# Designing a minibinder against a YheU family protein

The target is a YheU family protein from a Gammaproteobacteria bacterium, and the sequence used may be one domain of it.

Target sequence: MSEKNTDTPPNNLIIPYTSLSDLALTGIIDEYISRDSSFQDGTLQVKRERVLQGLKNNDLLINYSVREQSTNIRTRLEMSEHL

Its site combines a helical face (S19, L23, A24, G27, I28, E31 and R35) with strand residues (L13, I14, Y64 and Q69 through N72). Loops contribute P10, I15, P16, L20, S21 and V66.

The starting minibinder has 94 residues and meets this site through helices 1, 3 and 5.

Starting sequence: SSEKEEIRSIARELTKVYLEFVEAIKNGEDTDELFEKLKKLIKELLRRADRYNGDFRRLLPPDFNPDELLDLDKSKLILAFLIIIVLVARLLRQ

Predicted starting complex, target first:
Amino acid sequence: MSEKNTDTPPNNLIIPYTSLSDLALTGIIDEYISRDSSFQDGTLQVKRERVLQGLKNNDLLINYSVREQSTNIRTRLEMSEHL
Amino acid sequence: SSEKEEIRSIARELTKVYLEFVEAIKNGEDTDELFEKLKKLIKELLRRADRYNGDFRRLLPPDFNPDELLDLDKSKLILAFLIIIVLVARLLRQ
Repeated sequence: MSEKNTDTPPNNLIIPYTSLSDLALTGIIDEYISRDSSFQDGTLQVKRERVLQGLKNNDLLINYSVREQSTNIRTRLEMSEHL
Repeated sequence: SSEKEEIRSIARELTKVYLEFVEAIKNGEDTDELFEKLKKLIKELLRRADRYNGDFRRLLPPDFNPDELLDLDKSKLILAFLIIIVLVARLLRQ
């Protein structure tokens, strides 16, 4: 059973947020904020803090999409089938 | 631009080799050829990214030194790959 799963190339790679420079991490966070209309209230700094707290408590993960060659932030629940 | 597409092509090949490398580790297979290929592709990708946009170096972690790639063990090379592929994706976002 597990051998068949390892034969499927993964489309998603999880990157530890602690491995990124502050500049790169902030850029990824800001892009996520700009694309998510649920962030309608608060300053940019407040929104950044909310996202960073999600990363710190493992509710949010930084993902690299292999096919898209792009980074995004996803919830841990969305990614649980890939762990 | 053709420079972007060259970088995307190298990043795609690097990711393919990385996935083969990780699978070989899981299966207990010889990784020497894949390991050397990873280092070569990482060096080329870093060179092109830096030439494409000089600000690329500012995105790297401050203690990241690409000249030390030959001294990395497998786990450190895996982490270096993950850092680099994310930064290249950010460099090329459109």

All structures here are predictions, and every verdict on binding is computed from them rather than measured. Substitutions are always in the binder, and each design is compared with the parent, the best design up to that point.

## L to A at position 60 and F to A at position 81

Binder L60, in a loop, grazes target S21, while F81 in helix 5 rests against target L13. With alanine at both positions, the design scores far below the parent. No reliable binding pose emerges. Losing two large hydrophobic side chains may weaken the interface or the binder's own fold, but this pair cannot separate their effects.

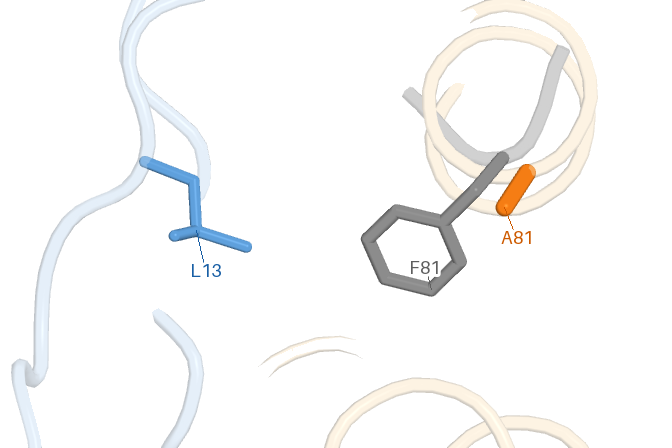
F to A at position 81 near target L13, overlaid on the parent's pose, with the old side chain gray, the new one orange and target residues blue. Dashes in these pictures mark polar contacts in a single prediction; the text follows the consensus of the predictions, so the two can differ.

## T to I at position 15

In helix 1, T15 lies against target V66. Isoleucine here is predicted to be harmful. It keeps that contact and also reaches target Y64, so the added hydrophobic contact brings no benefit, and the contacts do not explain the loss.

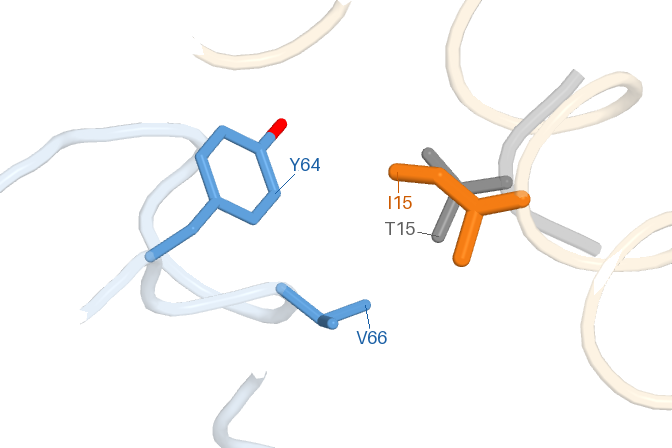
T to I at position 15, with target Y64 and V66.

## V to A at position 86

V86 in helix 5 sits against target I15 and T71. The alanine design scores above the parent and takes its place. A86 still meets I15 but no longer presses on T71. A plausible reading is that branched valine crowds this spot, and a methyl group lets the helix settle more comfortably.

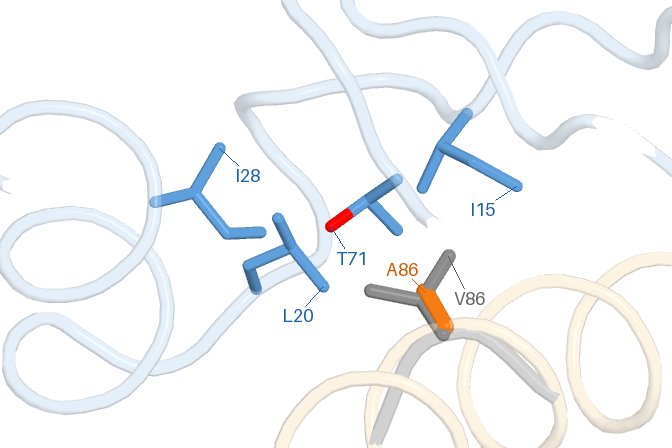
V to A at position 86, with target I15, L20, I28 and T71.

## P to F at position 61 and L to Y at position 79

Loop residue P61 brushes target S19 and S21, and L79 in helix 5 is just within reach of target P16 and S19. Together the substitutions are predicted to be strongly deleterious, leaving no dependable pose. The aromatic rings may be too bulky, or the loop may need proline's rigidity.

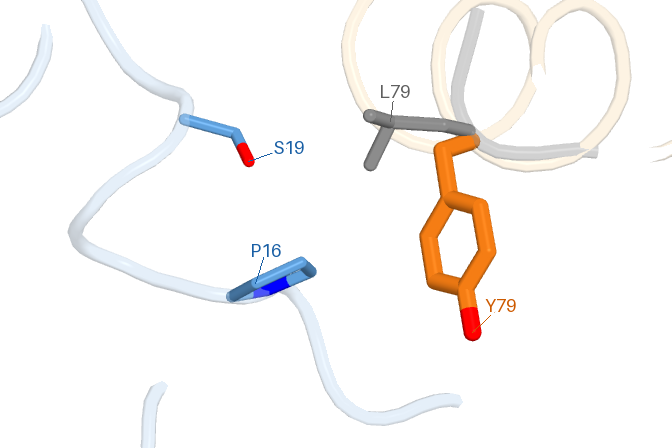
L to Y at position 79, overlaid on the parent's pose, with target P16 and S19.

## R to S at position 12

R12 in helix 1 makes a hydrogen bond to target Q69. Serine is predicted to be neutral, and the parent stays. The short side chain hardly reaches Q69, suggesting that the bond contributes little.

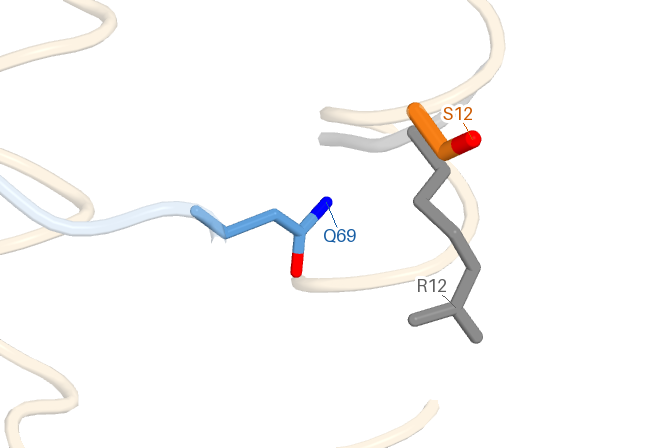
R to S at position 12, with target Q69.

## R to N at position 90

R90 in helix 5 lies across target G27 and I28 and forms a salt bridge with target E31. With asparagine, the design scores about level with the parent, which is retained. N90 keeps only the I28 contact, while binder R93 now leans on E31. That neighboring arginine may make up for the lost bridge.

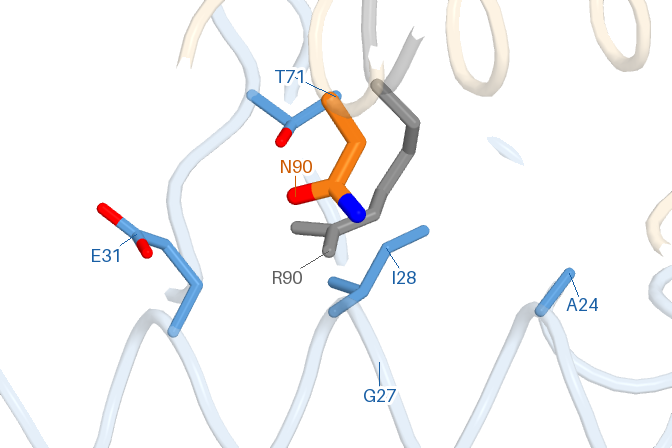
R to N at position 90, with target G27, I28 and E31 among the residues drawn.

## S to E at position 75

S75 in helix 5 has no consistent contact with the target. Glutamate is predicted to be very harmful. It meets target L20 and S21 and hydrogen-bonds to both the backbone and side chain of S21, but the binder adopts a different pose. The new bonds probably come at the expense of a better overall fit.

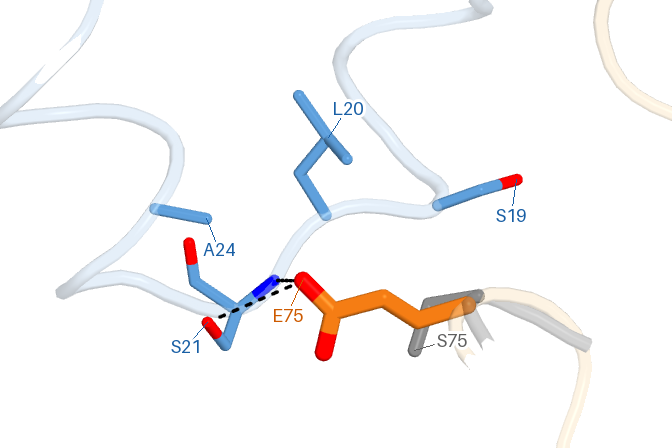
S to E at position 75, with the parent overlaid on the new pose beside target L20 and S21.

## R to T at position 12

The parent's R12 is hydrogen-bonded to target Q69. Threonine is predicted to be harmless, though it offers no gain and is not kept. T12 also bonds to Q69, while the backbone bond from binder R8 to that residue disappears. As with serine, this suggests that position 12 needs neither length nor charge.

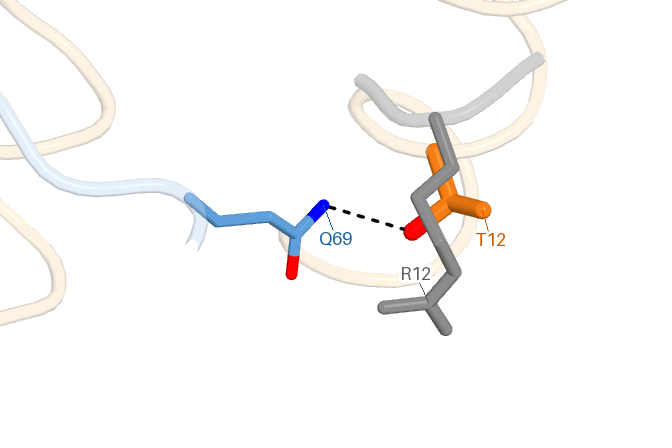
R to T at position 12, with target Q69.

## A to L at position 89 and R to W at position 90

In helix 5, A89 nestles against target Y64 and S70, and R90 covers target G27 and I28 while pairing with E31. This design scores below the parent.

L89 touches target Y64 and Q69, leaving S70. W90 keeps the G27 and I28 contacts and replaces the salt bridge with a hydrogen bond. Helix 1 adjusts too: binder R12 packs against Q69, T15 touches and bonds to Y64, and R8 loses its backbone bond to Q69. Added bulk may displace the binder, though either substitution could be responsible.

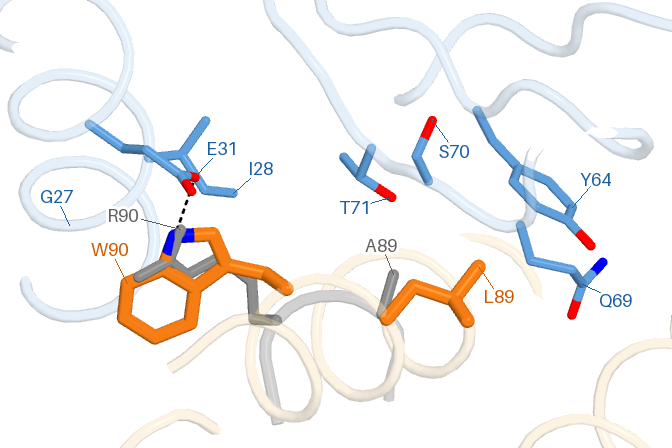
A to L at position 89 and R to W at position 90, with target G27, I28, E31, Y64, Q69 and S70.

## R to Q at position 58 and L to M at position 59

In helix 3, R58 skims target S21 and L23. L59 bonds to S21 through its backbone and rests on target L23 and A24. The pair is predicted to be neutral and is not carried forward. Q58 remains peripheral, M59 loses only the A24 contact, and binder R93 meets target E31. The surviving backbone bond may matter more than either side chain.

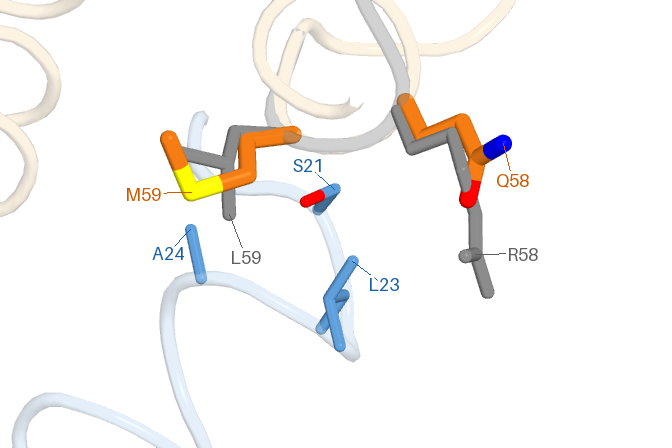
R to Q at position 58 and L to M at position 59, with target S21, L23 and A24.

## R to S at position 8

R8 in helix 1 lies against target Q69 and bonds to it through its own backbone. Serine scores much the same, so the parent stands. S8 keeps the backbone bond and trades the packing for a side-chain hydrogen bond, apparently an even exchange. Elsewhere, binder R93 approaches the similarly charged target R35.

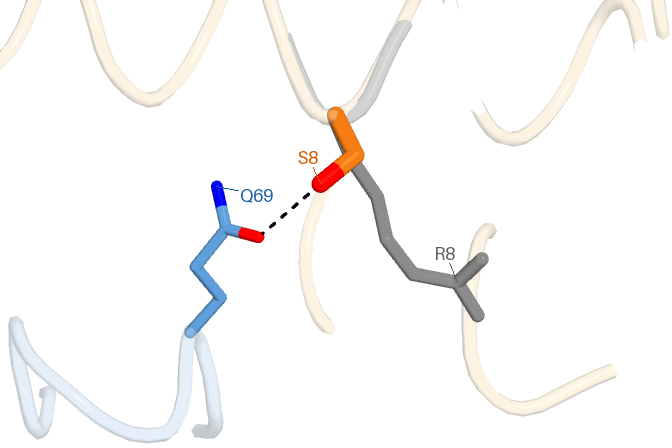
R to S at position 8, with target Q69.

## L to K at position 60 and I to Q at position 83

Binder L60 has only a glancing contact with target S21, while I83 in helix 5 sits against target S19. These substitutions are predicted to be highly deleterious, and the binder finds no convincing pose. Both replace hydrophobic side chains with polar ones, which could disrupt packing within the binder or against the target.

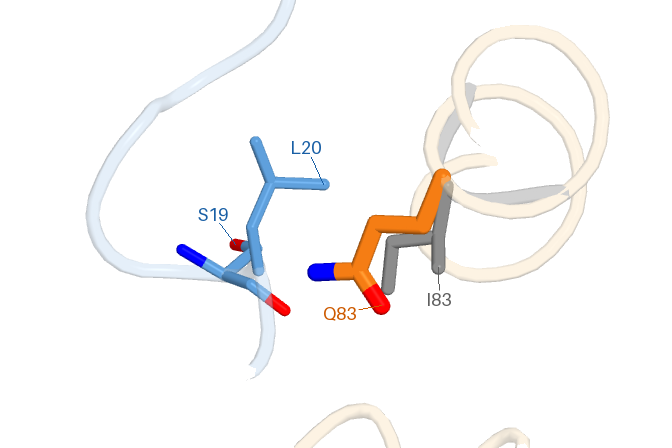
I to Q at position 83, overlaid on the parent's pose, with target S19 and L20.

## L to A at position 60

This time L60, at the edge of target S21, is the only residue changed. The design scores far below the parent and again lacks a reliable pose. So slight a target contact cannot readily explain this, and leucine more likely supports the binder's own loop or core. Changing position 60 may also account for both earlier pairs involving it, leaving the effects at positions 81 and 83 unresolved.

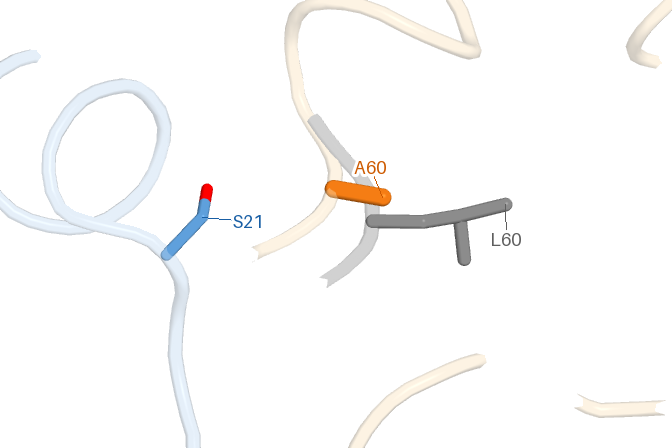
L to A at position 60, overlaid on the parent's pose, with target S21.

## R to Y at position 58 and L to I at position 82

Binder R58 lightly touches target S21 and L23, and L82 in helix 5 lies on target L13 and I15. The combination is predicted to be very harmful.

Y58 gains a backbone bond to S21, and I82 keeps both hydrophobic partners. However, binder A86 shifts from target I15 to Y64, A89 leaves target S70, and R8 loses its backbone bond to target Q69. Helix 5 seems to sit differently, whether because of the new ring or isoleucine's branching near the backbone.

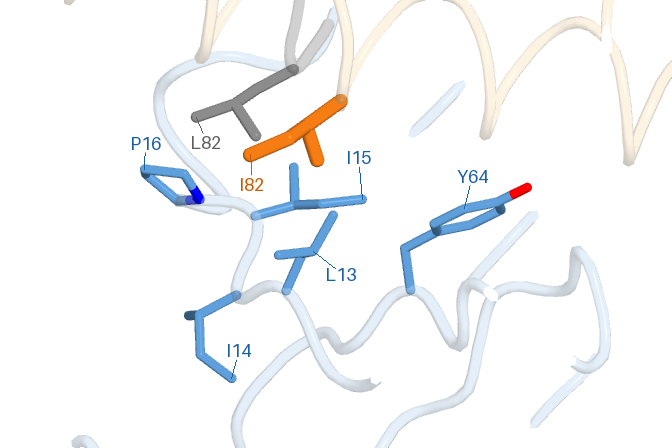
R to Y at position 58 with L to I at position 82, showing the latter beside target L13, I15, P16 and Y64.

## L to Y at position 59

Binder L59 contacts target L23 and A24, with its backbone bonded to target S21. Tyrosine is predicted to be harmless but no improvement, and the parent is unchanged. Y59 preserves all these interactions, and binder R93 comes against target E31. This position appears to have room for a ring.

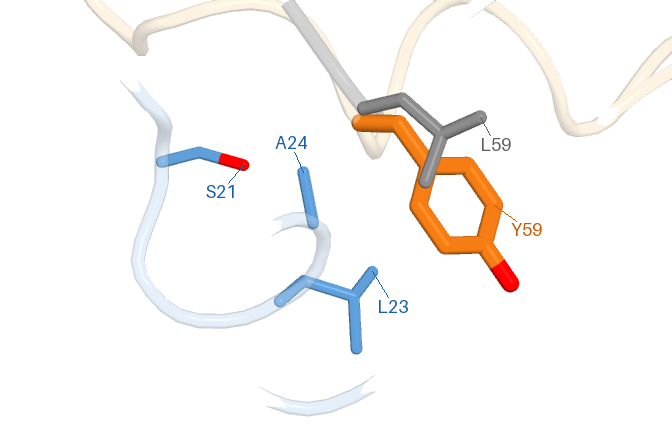
L to Y at position 59, with target S21, L23 and A24.

## L to F at position 60 and A to E at position 89

In the parent, L60 grazes target S21 and A89 fits against target Y64 and S70. The design scores far below it.

F60 remains marginal to S21. E89 keeps S70, loses Y64 and bonds to the backbone of target T71, as does binder R93. Binder R12 and P61 gain packing against target Q69 and L20, respectively, but L82 loses target I15. The ring may distort the loop, or glutamate may be too large and charged for its spot.

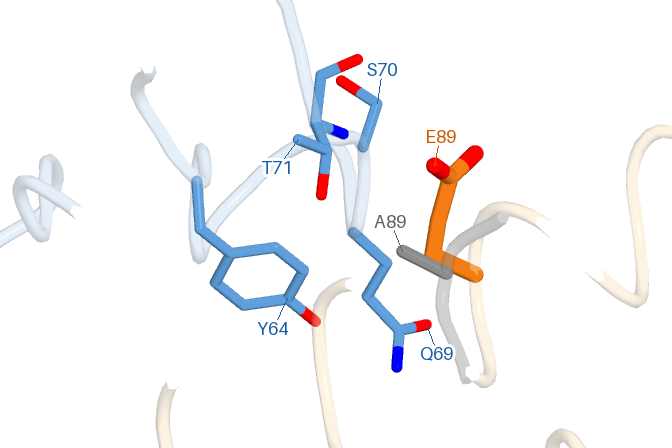
L to F at position 60 with A to E at position 89, showing the latter beside target Y64, S70 and T71.

## L to Q at position 59 and A to G at position 89

Binder L59 rests on target L23 and A24 and bonds through its backbone to S21, while A89 meets target Y64 and S70. The pair is predicted to be beneficial, and this design becomes the parent.

Q59 retains only the backbone bond. G89 gives up alanine's packing and forms a backbone-to-backbone hydrogen bond with target T71. Binder A86 also bonds to T71 through its backbone, L92 reaches target Q69, and R93 nears the like-charged target R35. Removing the methyl group plausibly lets helix 5 approach the strand more closely, although neither substitution is tested alone.

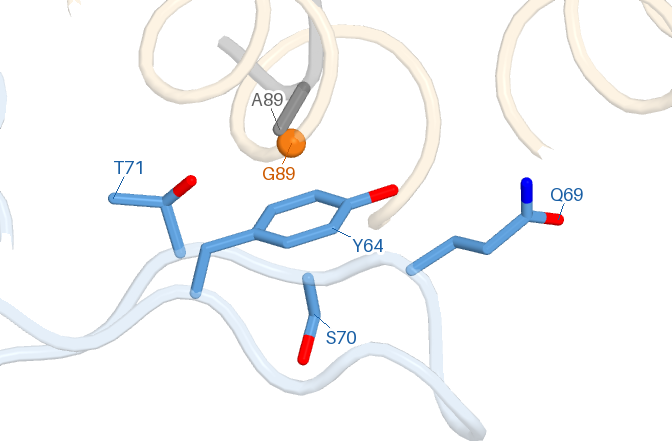
L to Q at position 59 with A to G at position 89, showing the latter beside target Y64, Q69, S70 and T71.

## R to Y at position 58 and I to Y at position 85

Binder R58 now lies against target L23, and I85 in helix 5 against target Y64. With both tyrosines, the design scores far below the parent and has no credible pose. The closely fitted helix may lack room for a ring at 85, but tyrosine at 58 also appears in an earlier large loss, so the cause remains open.

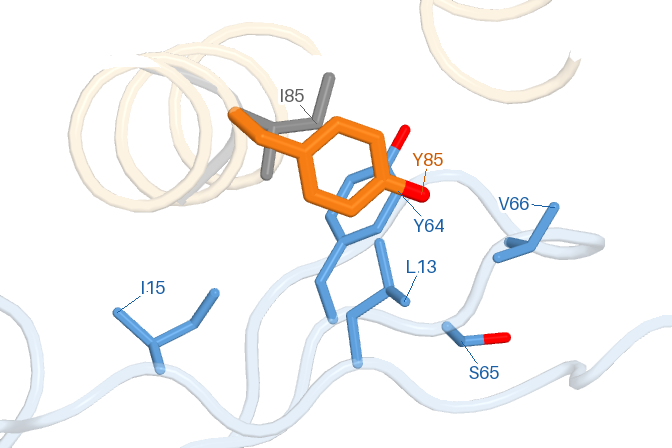
R to Y at position 58 with I to Y at position 85, showing the latter overlaid on the parent's pose near target L13, I15 and Y64.

## The final design and what the target favors

The best design carries L to Q at position 59, V to A at position 86 and A to G at position 89. It scores far above the starting design, with a confidently predicted interface.

Final sequence: SSEKEEIRSIARELTKVYLEFVEAIKNGEDTDELFEKLKKLIKELLRRADRYNGDFRRQLPPDFNPDELLDLDKSKLILAFLIIIALVGRLLRQ

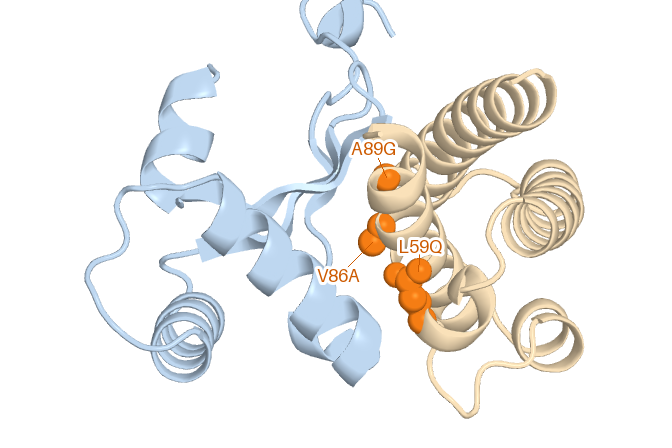
The final complex, with the target pale blue, the binder pale orange and side chains that differ from the start as orange spheres.

The predictions favor a close-fitting helix 5 with small residues facing target T71: alanine at 86 and, on evidence from a pair, glycine at 89. Hydrophobic side chains supply the surrounding contacts, with binder F81 on target L13, L82 on I15 and P16, I85 on Y64, and L79 and I83 on S19. Their individual importance is untested, but every design altering one scores far below its parent.

Binder R90 and R93 form salt bridges with target E31, although asparagine is tolerated at 90 in an earlier parent. Binder positions 8 and 59 bond through their backbones to target Q69 and S21 and accept different side chains, while position 12 accepts small polar ones.

The predictions also favor keeping leucine at 60, threonine at 15 and serine at 75. Larger residues at 89 and tyrosine at 58 are best treated with caution, though their losses come only in pairs. Extra contacts alone are a poor guide here, since the predicted gains come from designs that trim side chains along helix 5.